A binder for this site has to satisfy two kinds of chemistry at once. Part of the surface is greasy, made of strand and helix side chains, and close beside it lie lysines and arginines that carry positive charge. The target is an FAD/NAD(P)-binding domain-containing protein from Archaea, and the binder is a minibinder of 81 residues. Nobody has measured binding here: every structure and every outcome below is computed by a structure prediction model.

Target sequence: MVESRKCQVLVVGAGPGGYVAGIRAAQLGLDTVIVEGDKAGGTCLIRGCIPSKAIIHAAERFENLRLHSEGGHMGLSVTGEPEVDMMALVSWKDSIVDRLNKGVEGLLKGAGAELVQGWAKFDGPKTCTVENDGEVVKIEAKKRDHRNWLQSHRPPIHAM
Starting binder sequence: GPSLEIYPDDDGLIVTFSDDDNSVVIRLPPPDDDDDDDFTDEDFDALRDIVRAALSGSPDAPDLALEADRAIERMRRERRR

Co-folded model of the target and the binder:
Amino acid sequence: MVESRKCQVLVVGAGPGGYVAGIRAAQLGLDTVIVEGDKAGGTCLIRGCIPSKAIIHAAERFENLRLHSEGGHMGLSVTGEPEVDMMALVSWKDSIVDRLNKGVEGLLKGAGAELVQGWAKFDGPKTCTVENDGEVVKIEAKKRDHRNWLQSHRPPIHAM
Amino acid sequence: GPSLEIYPDDDGLIVTFSDDDNSVVIRLPPPDDDDDDDFTDEDFDALRDIVRAALSGSPDAPDLALEADRAIERMRRERRR
């Protein structure tokens, strides 16, 4: 967006609560923008239980190789000493995280929510400035059209 | 620790939810500044649905969900009058 992006629902943060809220708001037909400075899916996908479970799985596989190398286990054996390439392990773990991040991005897009990359700062009750590597985008919350609410009436009266 | 605030503002309804991993701000824009109708039941239902979605999976979700429901229903009743 060049000048200002208007939306009915603004979500700041695309962690588990944020992206689920954004998907739901878009499913309800509301014009929804989600702002995230890191990656979609948040800490759990990037630094939490998913990467840890992948590493634990690899460790279990390595232990099995070691058991079969040391003298055969269950009639299975391996020639030579098992080794691990830590750079390859980390790359494999990162590929799992990347696929899951892209999955969250796809779910947001499929629901009709717009993901804006950057760090959000509220400038006022309706406006948010998003900065990404020196570029700045403004997002403005805008009320739904409420023509169905109009009744007859007398002029408003202001109290002091 | 996790927090949830829901309150009316001159500029609409503001819902904030935050914990260590998440910061979610939901703003429903205000009605016009004339004698126009307030937020509808559909607006409050949508707000409830979105808030429950944001709280899903949180360890504190049951308590916060109950607090959110009470606040939303209080605002709905006050606006109907």

In the starting model, binder helix 1 lies against the target's helix residues V20, A21, R24, A25 and L28, with binder D49 paired to target R24. Binder strand 3 and the loops around it face target F122, P125, K126 and the A141–K143 stretch. Each round below is compared with the running best, which at first is this starting design.

### Round 1: D35Y

Binder D35 sits in an acidic loop and has no lasting contact with the target. The swap trades a small negative side chain for a large aromatic one. Does D35Y reduce the binder's predicted affinity for the target?

No, predicted affinity seems steady, and the running best stays as it is. Y35 finds no lasting partner either. The modelled pose shifts, and binder D43 loses its salt bridge with target R144, but the contacts don't show why the sum comes out even.

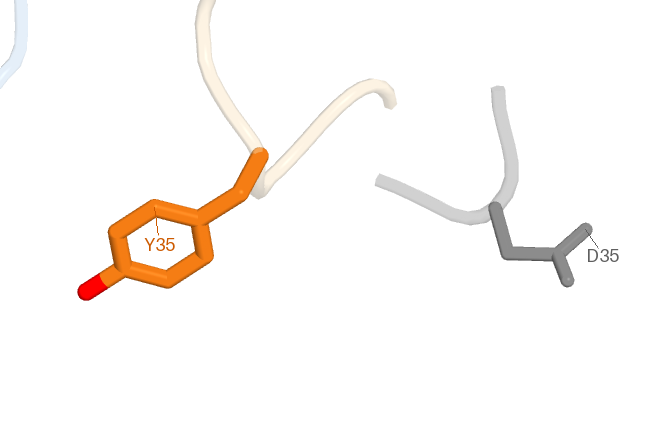
Close-up of D35Y, with the old side chain gray, the new one orange and any target residues blue; the old binder is laid onto the new pose, and no target residue is close enough to be drawn. Here and below, any dashes link polar atoms that lie close in one sampled model; the discussion ignores those that don't recur across predictions.

### Round 2: D37F

D37 is in the same binder loop, with only a glancing contact to target K143. Before I put D37F on the order sheet, tell me: does it hurt predicted binding to the target?

No, it's essentially neutral in the model, so D37 stays. F37 makes no lasting contact, and the pose shifts again. A residue this loosely engaged probably has little to lose.

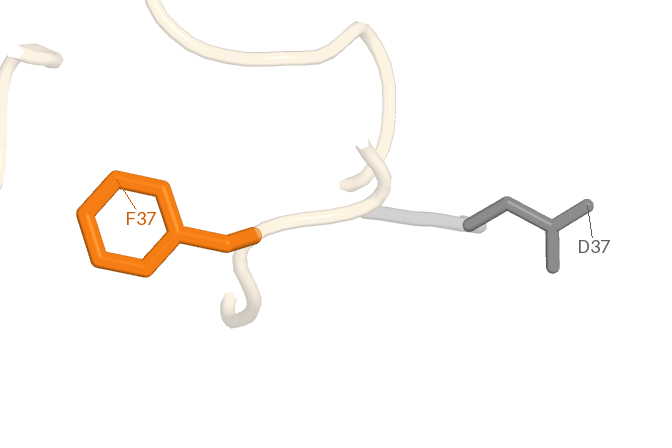
Close-up of D37F, with the old binder laid onto the new pose; no target residue is close enough to be drawn.

### Round 3: A46P/A53G

Both positions are in binder helix 1. A46 just grazes target L28, while A53 nestles against V20 and R24. Is A46P/A53G likely to make the binder stickier toward the target?

No, it is predicted to be less sticky, and the swaps are dropped. The model no longer places either residue reliably, so there are no new contacts to read. Proline and glycine both tend to destabilize helices, which may be the trouble, though the pair can't be separated.

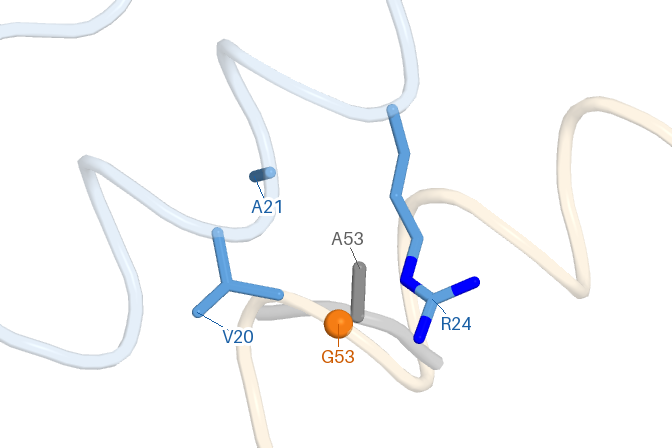
Close-up of A53G, with target residues V20, A21 and R24.

### Round 4: I26V/R27I

These neighbors are in binder strand 3. I26 lightly meets target V9 and L10. R27 lies against F122 and P125, and its side chain hydrogen-bonds to the backbone of G124 and P125. Does I26V/R27I reduce the binder's predicted affinity for the target?

No, predicted affinity seems to increase, and both swaps are carried forward. V26 keeps the same light contacts, while I27 now rests on K126 and A141. Binder D11 gains a salt bridge with K126, though D43 loses its own with R144. Perhaps a greasy side chain suits this spot better than a positive one near K126, but the two swaps share the credit.

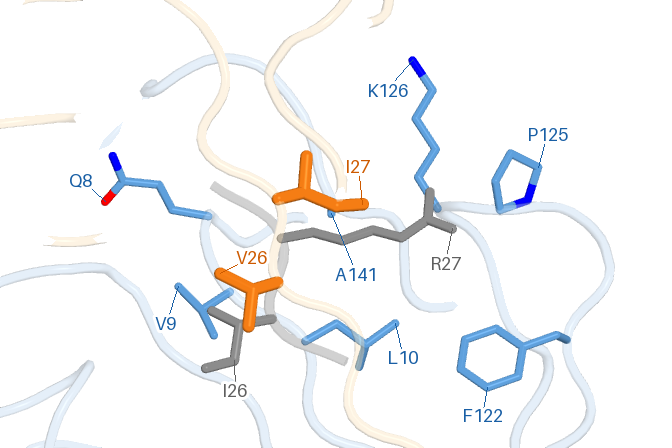
Close-up of R27I and I26V, with target residues Q8, V9, L10, F122, P125, K126 and A141.

### Round 5: S23I/P29K/D49E

S23, in binder strand 3, lightly touches target V12 and G13. P29, in the loop after that strand, lies against Q8, K142 and K143. D49, in helix 1, holds a salt bridge with R24. Before I put S23I/P29K/D49E on the order sheet, tell me: does it hurt predicted binding to the target?

No, it's essentially neutral by the model's reckoning, and the running best is unchanged. I23 pairs backbone to backbone with V12, and E49 keeps the salt bridge while also leaning on L28. K29 has only faint contacts with Q8, K142 and R144, plausibly because its positive charge is unwelcome among theirs.

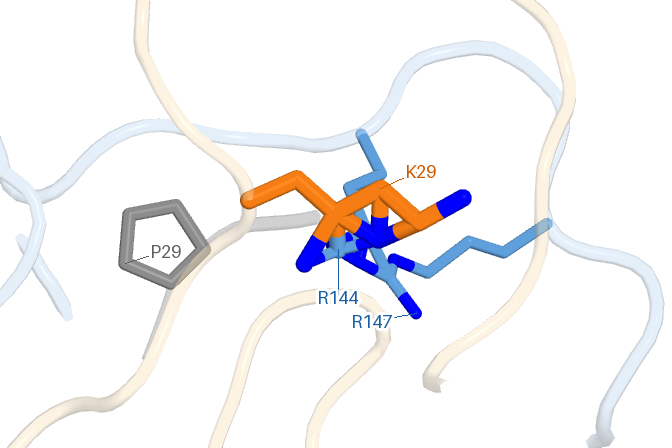
Close-up of P29K, with the old binder laid onto the new pose and target residues R144 and R147.

### Round 6: P29N

The same loop position comes up alone, with P29 still resting on target Q8, K142 and K143. Is P29N likely to make the binder stickier toward the target?

No, predicted stickiness is likely unchanged, so P29 remains. N29 only brushes Q8 and K142. As the pose shifts, binder Y7 reaches P156 and I14 reaches K126, which may offset what position 29 gives up.

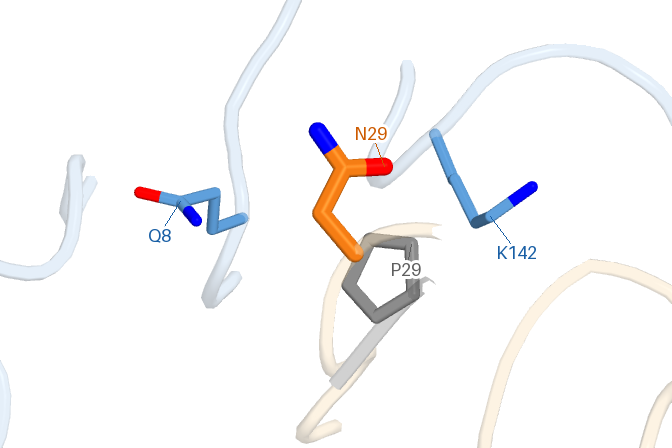
Close-up of P29N, with the old binder laid onto the new pose and target residues Q8 and K142.

### Round 7: P29A

Position 29 again, starting from the same proline and the same three neighbors. Does P29A reduce the binder's predicted affinity for the target?

No, predicted affinity seems to increase, and by a large margin; A29 is carried forward. It pairs backbone to backbone with target Q8 and sits against Q8, A141 and K142. Nearby, binder V25 gains backbone pairing with V12. Asparagine and lysine show no such pairing at 29, so the likely advantage is a side chain both small and nonpolar.

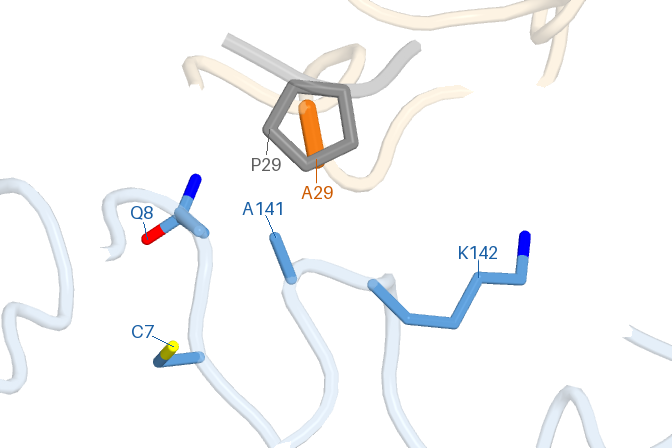
Close-up of P29A, with the old binder laid onto the new pose and target residues C7, Q8, A141 and K142.

### Round 8: D11S/S23P/I27T

D11, in a binder loop, has a salt bridge with target K126. S23 pairs through its backbone with A14. I27 pairs likewise with L10 and covers L10, F122, K126 and A141. Before I put D11S/S23P/I27T on the order sheet, tell me: does it hurt predicted binding to the target?

Yes, predicted binding suffers, and all three swaps are dropped. S11 keeps a backbone hydrogen bond to K126 but not the salt bridge. P23 loses its backbone pairing, and T27 keeps its own but no longer covers L10 or F122. Lost charge and lost greasy surface could both contribute; the bundle doesn't say which matters most.

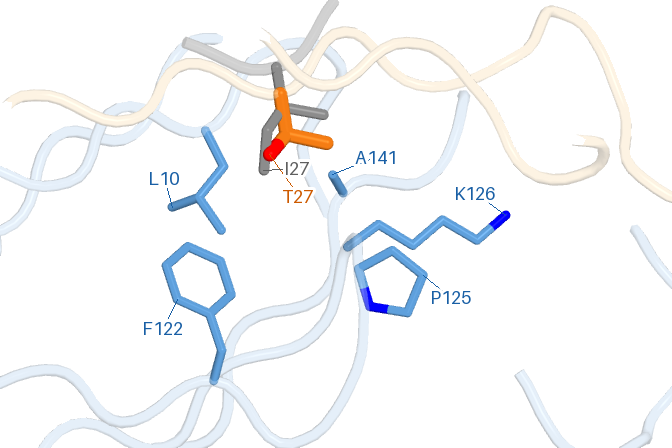
Close-up of I27T, with target residues L10, F122, P125, K126 and A141.

### Round 9: G12V/P31L/I72V

G12, in binder strand 2, and I72, in helix 2, have no lasting target contact. P31, in the loop after strand 3, grazes target K143. Is G12V/P31L/I72V likely to make the binder stickier toward the target?

Yes, it is predicted to be stickier, and all three swaps are carried forward. V12 lies against K126 and L31 against L30, while V72 still touches nothing. Binder D10 also gains a salt bridge with K126, and I14 meets P125. Added nonpolar contact is a likely reason, but no single swap can claim the gain.

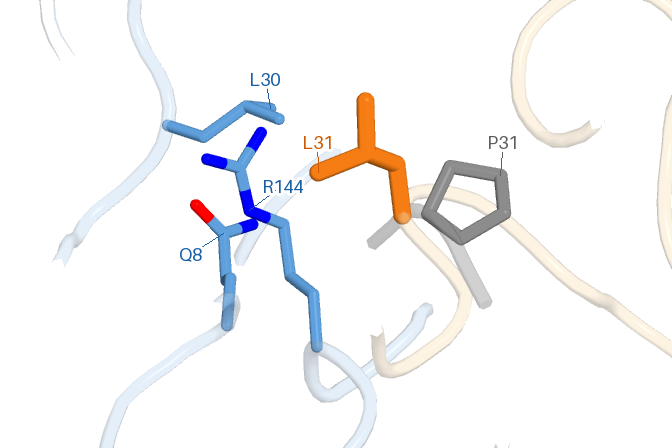
Close-up of P31L, with target residues Q8, L30 and R144.

### Round 10: D10E/D11A/S56N

D10 and D11, side by side in a binder loop, both form salt bridges with target K126. S56, in helix 1, skims V20. Does D10E/D11A/S56N reduce the binder's predicted affinity for the target?

Yes, predicted affinity seems to decrease, and steeply; the running best stands. E10 and N56 have no lasting contact, A11 only grazes K126, and A53 loses V20. Losing both charge pairs with K126 is the likeliest cause, though S56N came along too.

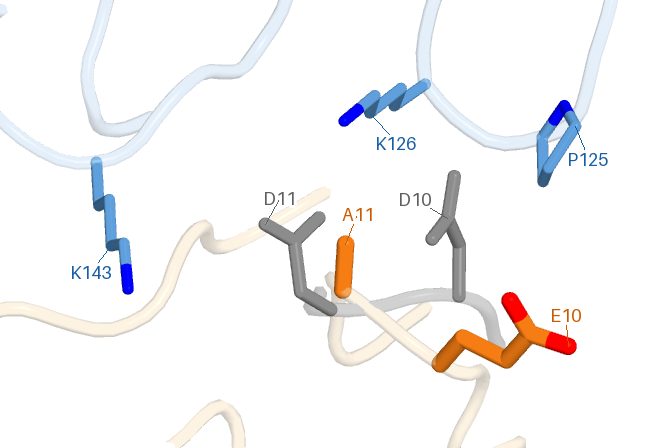
Close-up of D10E and D11A, with target residues P125, K126 and K143.

### Round 11: V15A/N22A/L55V

V15, in binder strand 2, and L55, in helix 1, touch nothing on the target. N22, in strand 3, faintly meets G15 and P16. Before I put V15A/N22A/L55V on the order sheet, tell me: does it hurt predicted binding to the target?

No, it's essentially neutral in the prediction, and none of the swaps is kept. All three new residues lack lasting contact. With so little at stake beforehand, that is unsurprising.

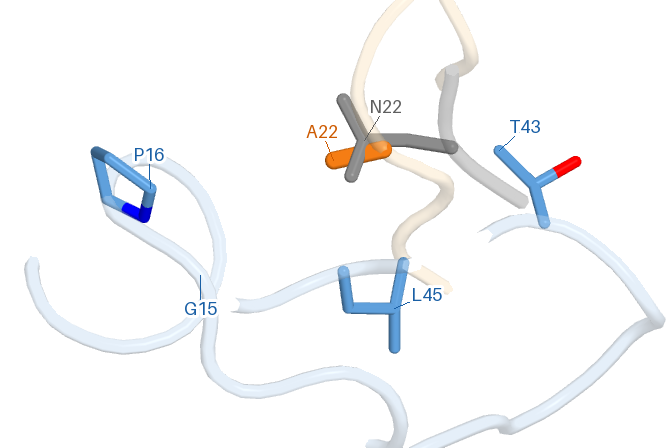
Close-up of N22A, with target residues G15, P16, T43 and L45.

### Round 12: I14Q/L28A

I14, in binder strand 2, rests on target P125. L28, in strand 3, lightly touches Q8, V9 and L30. Is I14Q/L28A likely to make the binder stickier toward the target?

No, it is predicted to be far less sticky, and both swaps are dropped. Q14's side chain hydrogen-bonds to the backbone of P125, but A28 keeps only a faint touch on Q8. D10 loses its salt bridge with K126. Both swaps remove greasy surface, a plausible cause that can't be pinned on either one.

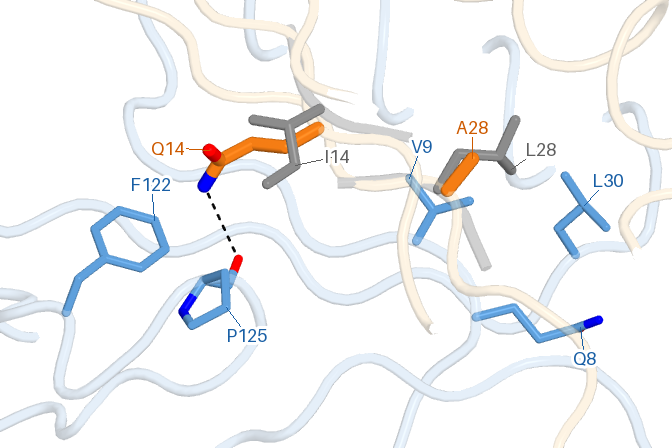
Close-up of L28A and I14Q, with target residues Q8, V9, L30, F122 and P125.

### Round 13: P30N/D32N/D36S

All three are in the binder loop after strand 3. P30 rests on target K143, D32 touches nothing lasting, and D36 holds K143 through a salt bridge and a backbone hydrogen bond. Does P30N/D32N/D36S reduce the binder's predicted affinity for the target?

No, predicted affinity seems steady, and the running best is unchanged. N30 still rests on K143, N32 gains a hydrogen bond to it, and S36 keeps only the backbone one. The new polar contact may make up for lost charge pairing, including D10's with K126.

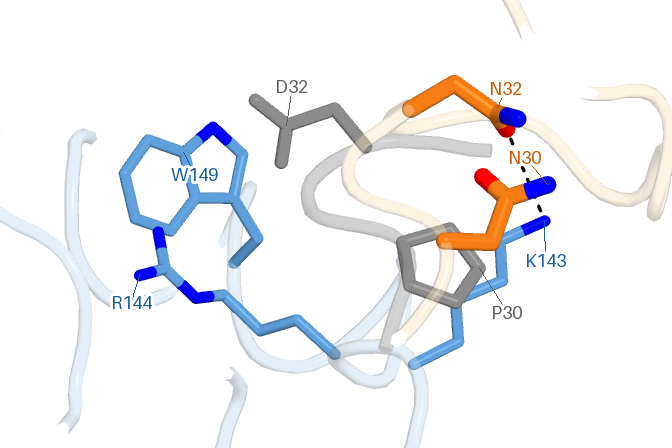
Close-up of P30N and D32N, with target residues K143, R144 and W149.

### Round 14: V25T/D32P/D49E

V25, in binder strand 3, pairs through its backbone with target V12 and covers F122. D32 is free in its loop. D49 bridges to R24 and lies against R24 and L28. Before I put V25T/D32P/D49E on the order sheet, tell me: does it hurt predicted binding to the target?

No, it's essentially neutral as modelled, and the swaps are not kept. T25 preserves both contacts, P32 meets R144, H146 and W149, and E49 keeps its salt bridge. D10 loses its bridge to K126 and I50 loses L28, so gains and losses may cancel.

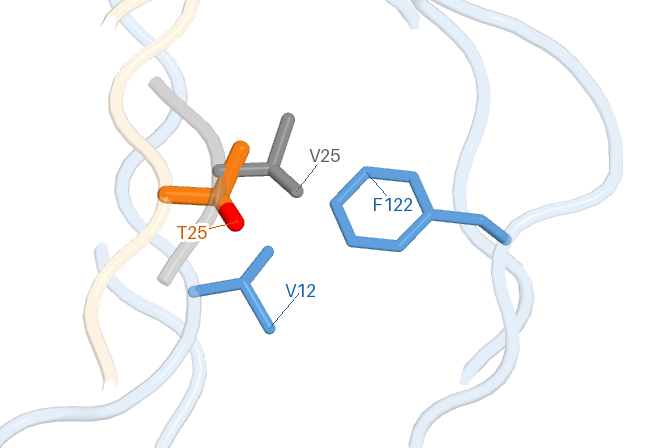
Close-up of V25T, with target residues V12 and F122.

### Round 15: L28I/D35Y/I50V

L28 lightly touches target Q8, V9 and L30. D35 grazes K143. I50, in binder helix 1, fills in against A21, A25 and L28. Is L28I/D35Y/I50V likely to make the binder stickier toward the target?

No, it is predicted to be far less sticky, and the running best stands. I28 settles on V9, Y35 skims R147 and R154, and V50 loses L28. The smaller valine may leave a gap there, but the contacts alone don't explain so large a drop.

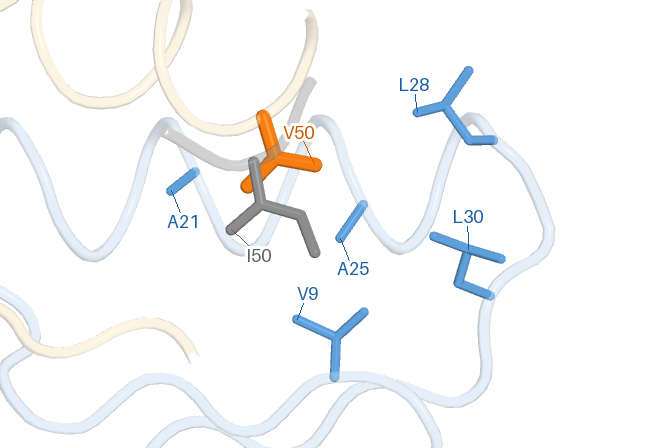
Close-up of I50V, with target residues V9, A21, A25, L28 and L30.

### Where the rounds end

The overall best is the design from round 9. It carries I26V/R27I, P29A and G12V/P31L/I72V, and its predicted improvement over the start is large.

Final binder sequence: GPSLEIYPDDDVLIVTFSDDDNSVVVILAPLDDDDDDDFTDEDFDALRDIVRAALSGSPDAPDLALEADRAVERMRRERRR

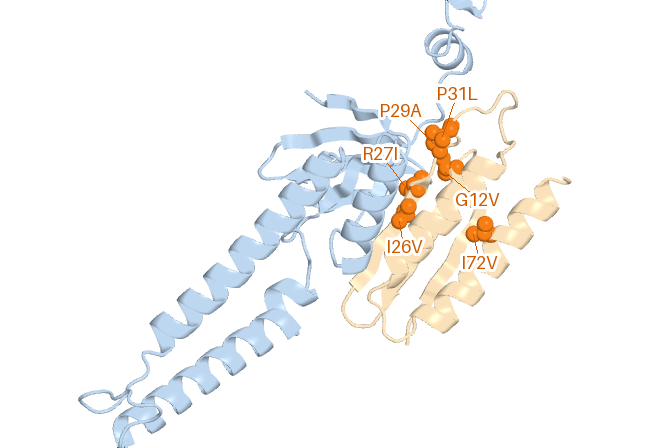
The whole final complex, target pale blue and binder pale orange, with the side chains that differ from the start shown as orange spheres.

### What does this target want from a binder?

The predictions favor a small, nonpolar residue at 29, the clearest lesson because alanine was tried there alone: proline, asparagine and lysine all rank well below it. They also favor a greasy residue at 27, against L10, F122 and A141, and nonpolar side chains at 14, 28 and 50, though the evidence for these comes from bundled swaps.

For charge, they favor aspartates at 10 and 11 facing K126. Losing both contacts coincides with a steep predicted drop, yet D10's bridge alone vanishes in two neutral rounds. An acid at 49 suits R24, and glutamate seems tolerated. At 36, losing the salt bridge to K143 appears tolerable when other polar contacts form.

What to avoid, on these predictions, is positive charge beside the lysines, polar replacements on the greasy strand face, and helix-weakening residues in helix 1. Positions 35 and 37 matter little when changed alone, so effort is better spent elsewhere.